# Redesigning a minibinder against fluoroacetyl-CoA thioesterase

The target is a bacterial fluoroacetyl-CoA thioesterase: MSVTVGSKGRAACVVNDQNTAAAVGSGLLPVFATPQMIALMENAAVDATQASLEEGQGTVGTRLDVSHDAATPVGMQVWAEAEVTAVDGRKLTFAVTAYDETGPIGKGTHERFIIQNDKFLAKAQGKKKGN

The starting binder is: GPLKLTEADYAELRRLRDEFREAARRQDYNGINGVNNKFYALLRRRLKGEDFKEAHARARALFQRFIDAFAKTPSMAVVERFLASIAALLRDLQ

All structures here are modeled, so every effect on binding is a prediction rather than a measurement.

Round 1. The binder takes two swaps in helix 2, Y to Q at position 40 and R to L at 44. Y40 grazes target D47 and A51, while R44 rests against M1 and A51. Computed binding goes down. Q40 finds no lasting partner and L44 only skims target Q50, A51, L53 and E54, so the smaller side chains probably cover this surface less well.

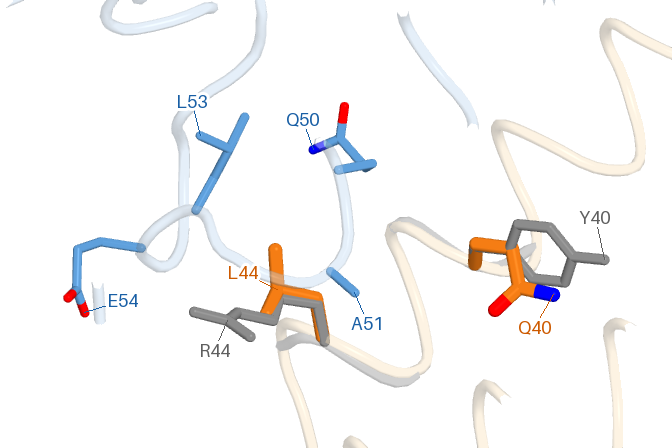
The R44L and Y40Q swaps near target Q50, A51, L53 and E54, with the old binder laid onto the new pose, old side chains gray, new ones orange and target residues blue. The close-ups each come from a single predicted structure, whose polar contacts are dashed; some don't hold up in repeat predictions, and the text doesn't count them.

Round 2. The starting design now gets N to L at 30, K to L at 53 and Q to M at 64. N30 hydrogen-bonds to target Q36, Q64 does so to R10, and K53 has no regular partner. The set is predicted to strengthen binding and becomes the current lead. Binder L30 settles on target A39, binder L53 meets M1, and M64 brushes R10 and D47. Nonpolar packing plausibly outweighs the lost hydrogen bonds, though no swap can be singled out.

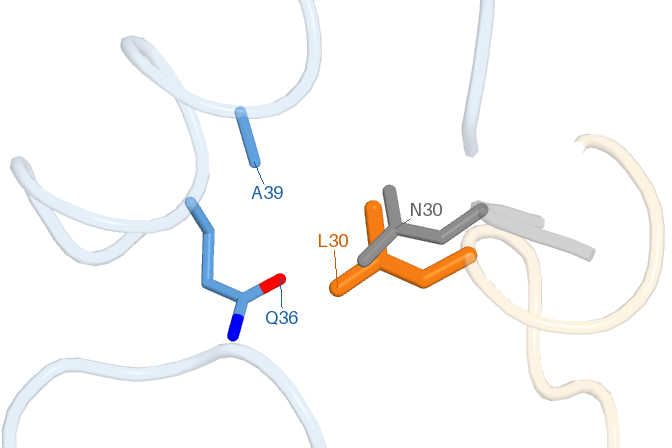
The N30L swap with target Q36 and A39.

Round 3. Next come D to N at 28, a loop residue lightly touching target Q18, and H to W at 56, which lies against A51. Computed binding is essentially unchanged, and neither is kept. Both replacements repeat the old contacts, so the larger ring apparently finds nothing more to grip.

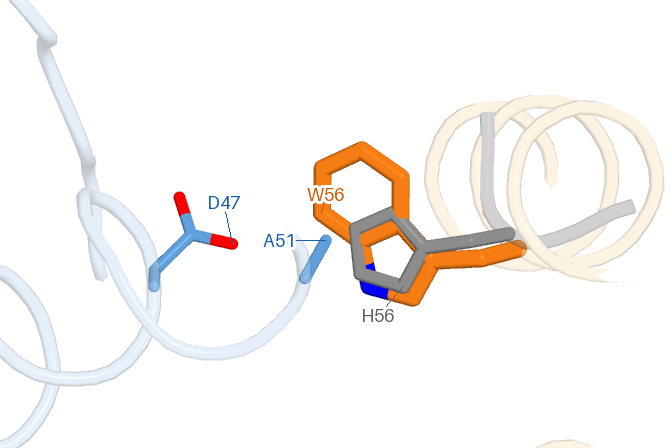
The H56W swap with target D47 and A51.

Round 4. The swaps are R to E at 44, K to L at 48 and I to V at 67. In the current lead, R44 hydrogen-bonds to the backbone of target Q50 and L53 and leans on E55, K48 forms a salt bridge with E55, and I67 grazes A12. Computed binding drops sharply, and the model cannot place the binder reliably. Removing positive charges and adding a negative one beside acidic E55 is a likely cause.

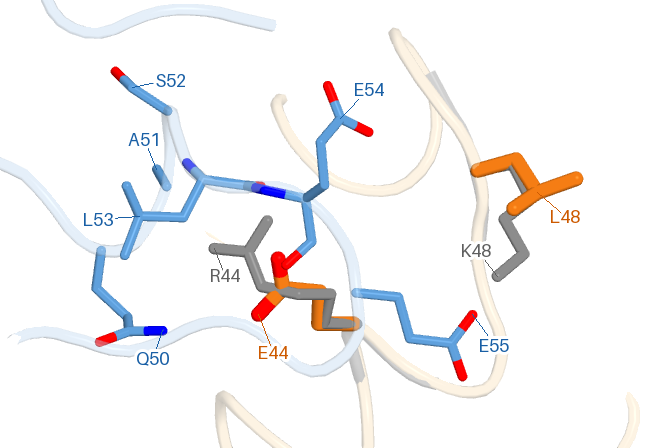
The R44E and K48L swaps, laid onto the earlier design's pose, beside target Q50 through E55.

Round 5. Y to F at 29 joins R to N at 44 and K to L at 48. Y29 lies on target C13 and V14, while R44 and K48 engage the stretch from Q50 to E55. This variant is predicted to bind far more weakly, with no trustworthy pose. Position 44 is neutral this time, suggesting that losing the basic side chains matters even without added repulsion, although the missing tyrosine hydroxyl could contribute.

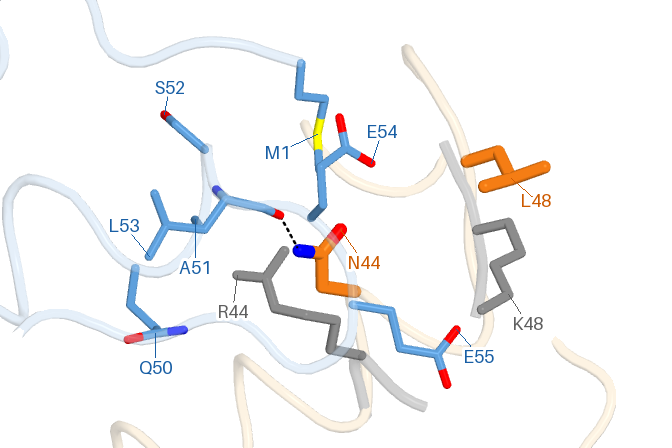
The R44N and K48L swaps with target M1 and Q50 through E55.

Round 6. R26, which makes a backbone hydrogen bond to target Q18, goes to E, and binder L53, which sits on M1, goes to M. The pair is predicted to diminish binding greatly. E26 keeps its bond and binder L30 and N37 gain packing on target L40 and V46, but M53 lets go of M1. That loss or the charge reversal could be responsible.

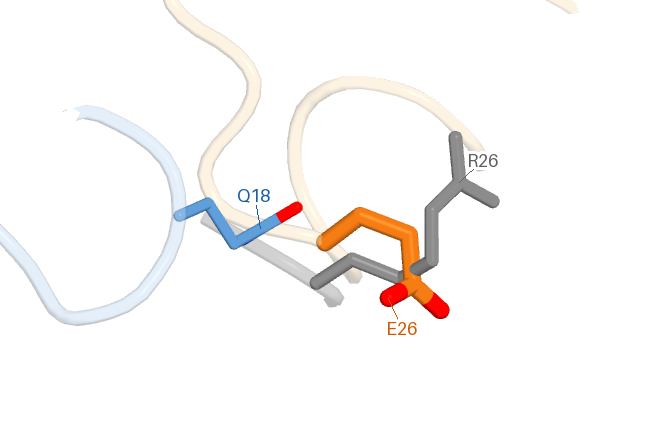
The R26E swap with target Q18.

Round 7. D to N at 28 returns, paired with A to V at 71. D28 just reaches target Q18, and A71, in helix 3, just reaches V14 and Q77. Computed binding goes up, and both swaps enter the current lead. V71 nestles against target C13, V14 and Q77, while binder Y40 now packs against Q50 and D68 forms a salt bridge with R10. Since N28 still only grazes Q18, valine filling spare room is the likelier explanation.

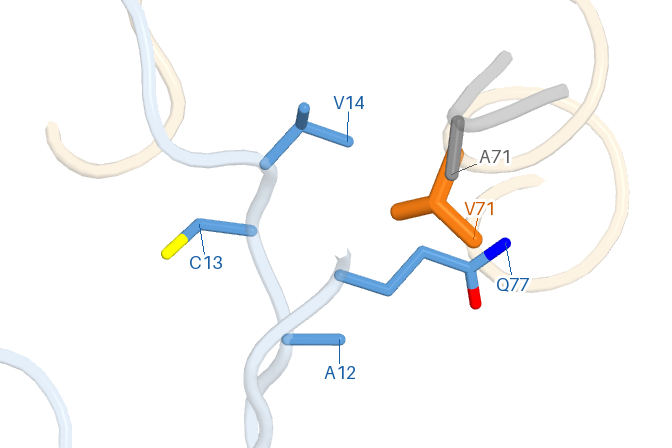
The A71V swap with target A12, C13, V14 and Q77.

Round 8. The binder receives R to H at 45, L to F at 53 and R to Q at 60. R45 leans on target E55, binder L53 now only brushes A51, and R60 both packs and forms a salt bridge with D47. Together they are predicted to weaken binding severely, and no dependable pose emerges. The loss of arginines facing acidic residues is a reasonable suspect, as is the bulkier phenylalanine.

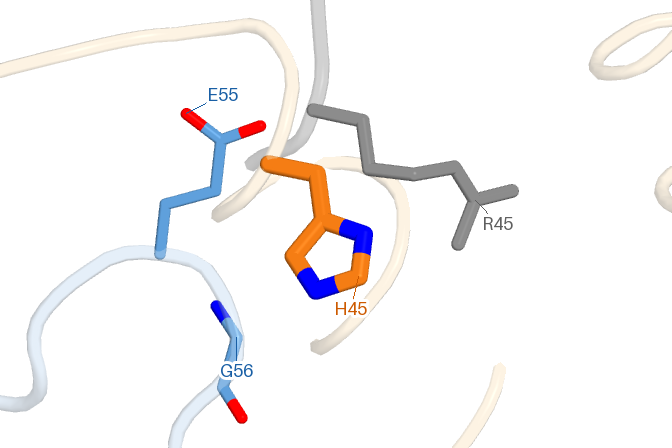
The R45H swap with target E55 and G56.

Round 9. Here the swaps are L to F at 30, R to Q at 44 and D to Q at 68. L30 rests on target A39, R44 touches E55 and bonds to the backbone of target A51 and L53, and D68 pairs with R10. Computed binding falls steeply, leaving the binder's placement uncertain. Glutamine cannot supply either charge, and phenylalanine may crowd A39, but these effects cannot be separated.

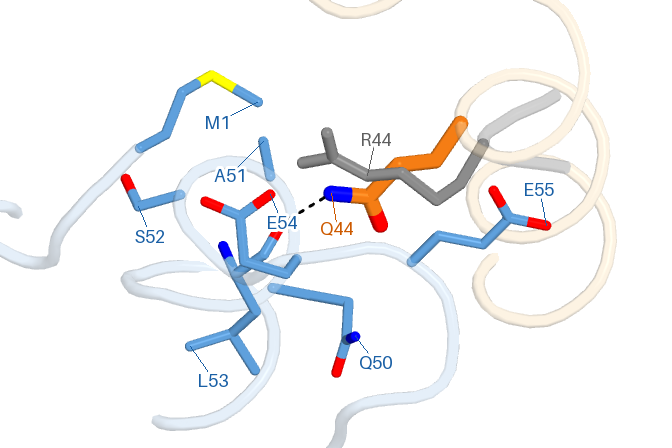
The R44Q swap with target M1 and Q50 through E55.

Round 10. N to S at 37 comes with R to V at 60. N37 packs against target Q50 and makes a backbone hydrogen bond to it, while R60 holds D47. The variant is predicted to bind much more weakly. Neither new residue keeps a partner, and the binder shifts, losing the contacts of Q27 with target N16, Y40 with Q50 and R44 with A51. The longer side chains may help hold the helices in register.

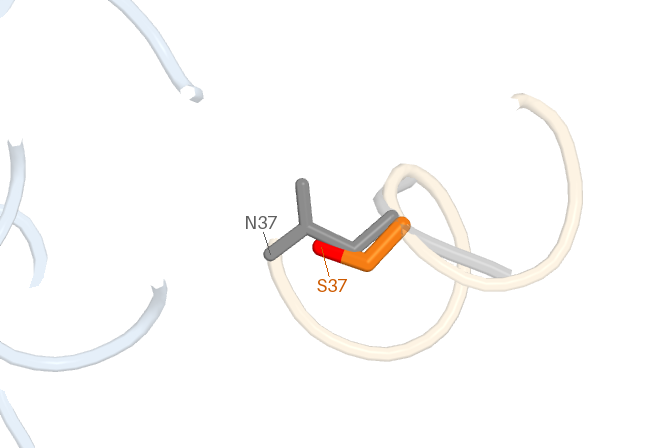
The N37S swap, with the old binder laid onto the new pose and no target residue near enough to draw.

Round 11. This round changes R to D at 26, Y to E at 29 and R to K at 45, residues that contact target Q18, the C13 and V14 pair, and E55, respectively. Computed binding goes down a long way. D26 and K45 retain only glancing contact, and E29 reaches C13 alone. Binder V71 also leaves V14, although I67 gains packing on A12. Glutamate is probably a poor substitute for a ring over this nonpolar patch.

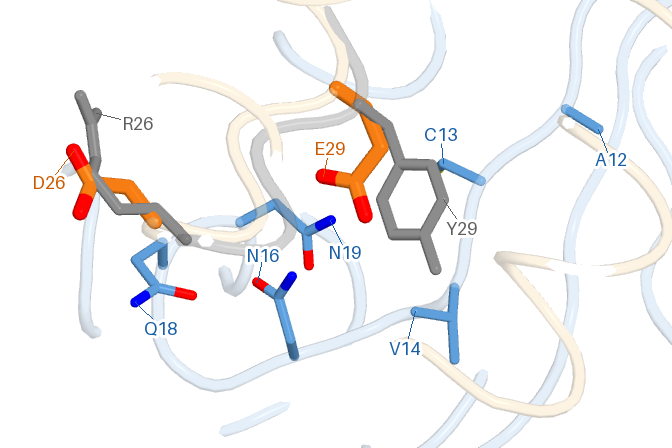
The Y29E and R26D swaps with target A12, C13, V14, N16, Q18 and N19.

Round 12. The swaps are Y to W at 40 and H to V at 56, whose rings lie on target Q50 and A51, respectively. They are predicted to diminish binding drastically, and the model settles on no convincing pose. Tryptophan may be too large at 40, or valine too short at 56, where the ring tried in round 3 appears tolerated.

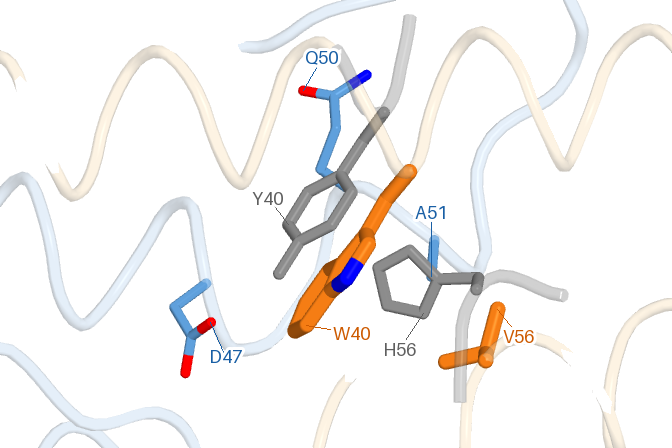
The Y40W and H56V swaps with target D47, Q50 and A51.

Round 13. N28, at the fringe of target Q18, goes to Q, and F52, which covers A51, goes to E. Computed binding declines markedly. Q28 packs and hydrogen-bonds with Q18, but E52 only grazes M1, binder Y40 loses Q50, and R44 loses A51 and E55. Replacing a hydrophobic ring with a charge seems to loosen this whole end of the interface.

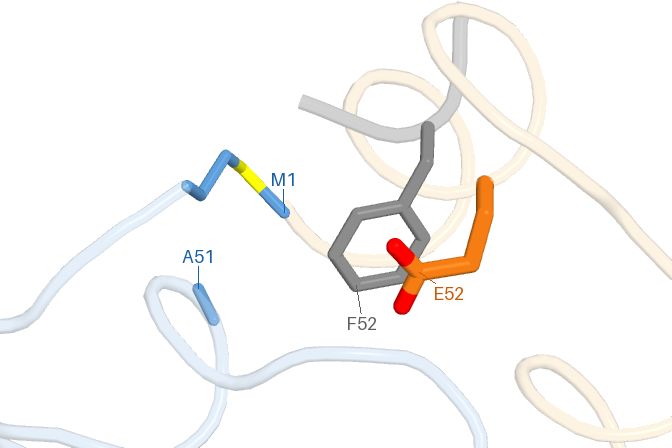
The F52E swap with target M1 and A51.

Round 14. Q to D at 27 accompanies V to A at 71. Q27 makes a backbone hydrogen bond to target N16, and V71 sits against C13, V14 and Q77. The pair is predicted to weaken binding substantially. D27 preserves its bond, whereas A71 holds only Q77. This supports the reading of round 7, though the new charge at 27 may also cost something.

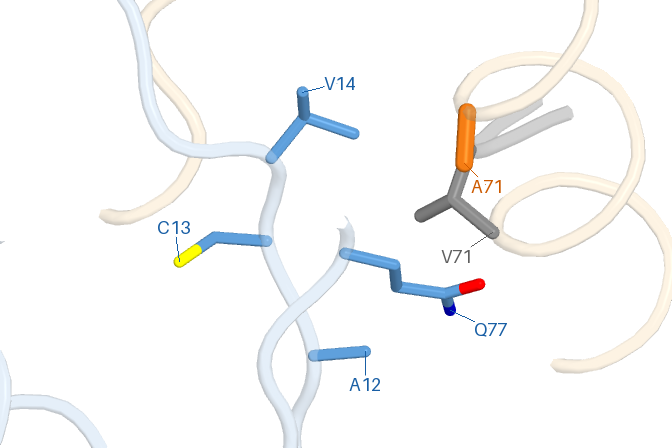
The V71A swap with target A12, C13, V14 and Q77.

Round 15. The binder takes E to D at 7, K to A at 72 and S to D at 75. Only K72 touches the target, and only lightly, at Q77. These swaps are predicted to boost binding, and all pass into the current lead. A72 still grazes Q77 and neither aspartate has a steady partner, so the contacts do not explain the gain.

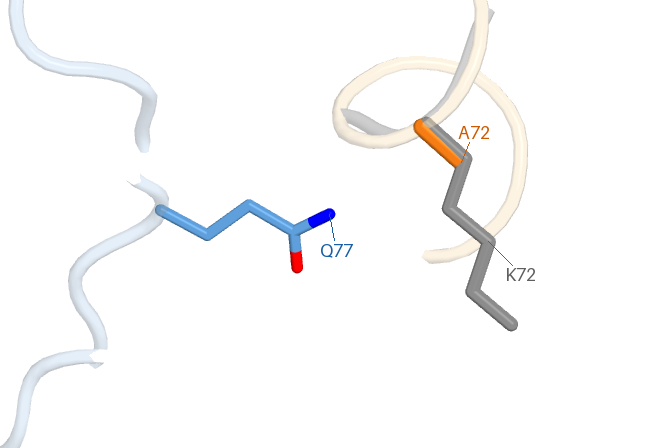
The K72A swap with target Q77.

Round 16. The swaps are N to Q at 33, R to H at 60 and V to M at 71. N33 rests on target N43, R60 pairs with D47, and V71 meets C13, V14 and Q77. Computed binding goes down heavily. Q33 packs on A11 and bonds to N43 and the A12 backbone, but H60 offers D47 only a hydrogen bond, and M71 trades C13 and V14 for A12 and a backbone bond to Q77. Binder R26, Y40 and R44 also lose contacts, so the new bonds may come at the expense of overall fit.

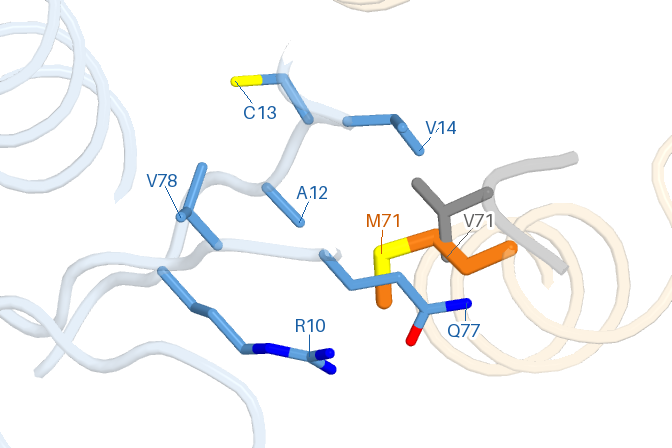
The V71M swap with target R10, A12, C13, V14, Q77 and V78.

Round 17. L to I at 53 is paired with R to Y at 60. Binder L53 lies on target M1, and R60 makes its salt bridge with D47. A much weaker complex is predicted. I53 keeps M1, Y60 packs and hydrogen-bonds with D47, and binder L30 gains L40, but Y40 loses Q50 and R44 loses A51. As with the other replacements at 60, the missing positive charge is a plausible cause.

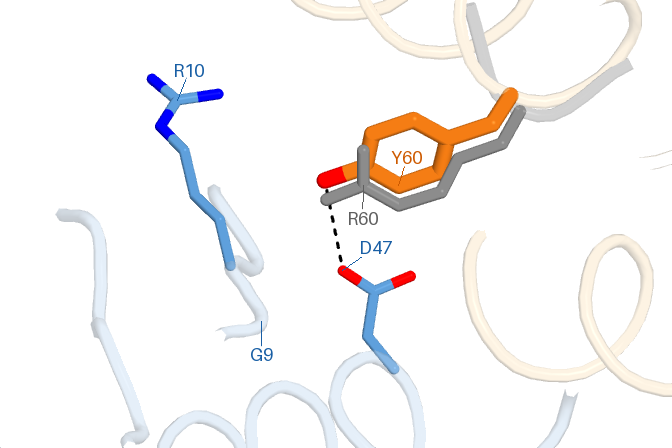
The R60Y swap with target G9, R10 and D47.

Round 18. The swaps are Q to Y at 27, N to L at 37 and R to N at 44. Q27 has its backbone bond to target N16, N37 now only skims V46 and Q50, and R44 touches E55 and bonds to the backbone of target A51 and L53. Computed binding falls considerably. Y27 keeps its bond and L37 packs against V46, but binder Y40 loses Q50 and N44 retains only E55. Asparagine is probably too short to reach those backbone groups.

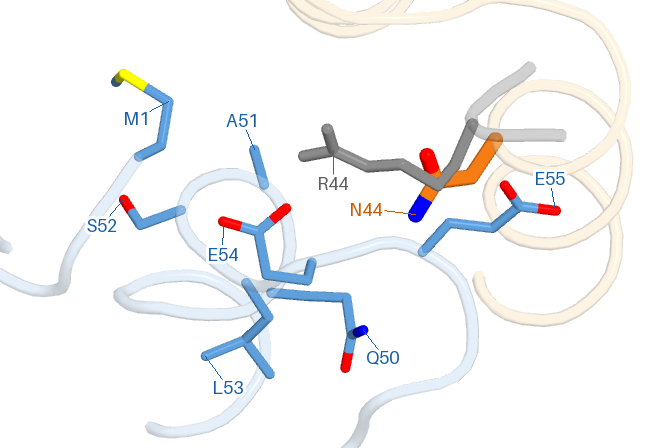
The R44N swap with target M1 and Q50 through E55.

The best design overall comes from round 15 and carries E7D, D28N, N30L, K53L, Q64M, A71V, K72A and S75D. It has a confidently modeled interface and is predicted to bind far more tightly than the starting binder: GPLKLTDADYAELRRLRDEFREAARRQNYLGINGVNNKFYALLRRRLKGEDFLEAHARARALFMRFIDAFVATPDMAVVERFLASIAALLRDLQ

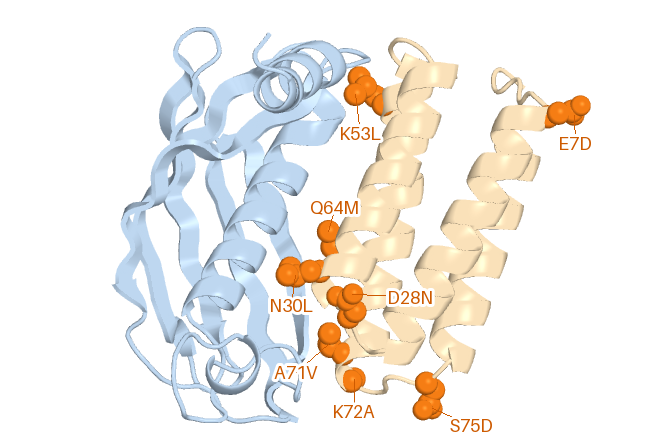
The whole final complex, with the target pale blue, the binder pale orange and side chains that differ from the start as orange spheres.

For this target, the predictions favor long, basic side chains facing the acidic residues: binder R60 against D47, and R44, R45 and K48 around E55, with R44 also reaching the neighboring target backbone. Every variant replacing R44 or R60 has weaker computed binding, though each includes other swaps. Target R10 takes the opposite charge, from binder D68.

The predictions also favor nonpolar side chains of the right size: binder Y29 and V71 over target C13 and V14, L30 on A39, L53 on M1, and rings at 40, 52 and 56 against Q50 and A51. Binder N33 rests on target N43, while R26 and Q27 contribute backbone hydrogen bonds to Q18 and N16. The changes to avoid, as modeled, are removing the basic residues, putting acids at 26, 29, 44 or 52, shrinking or lengthening V71, and gaining a local hydrogen bond at the price of packing elsewhere.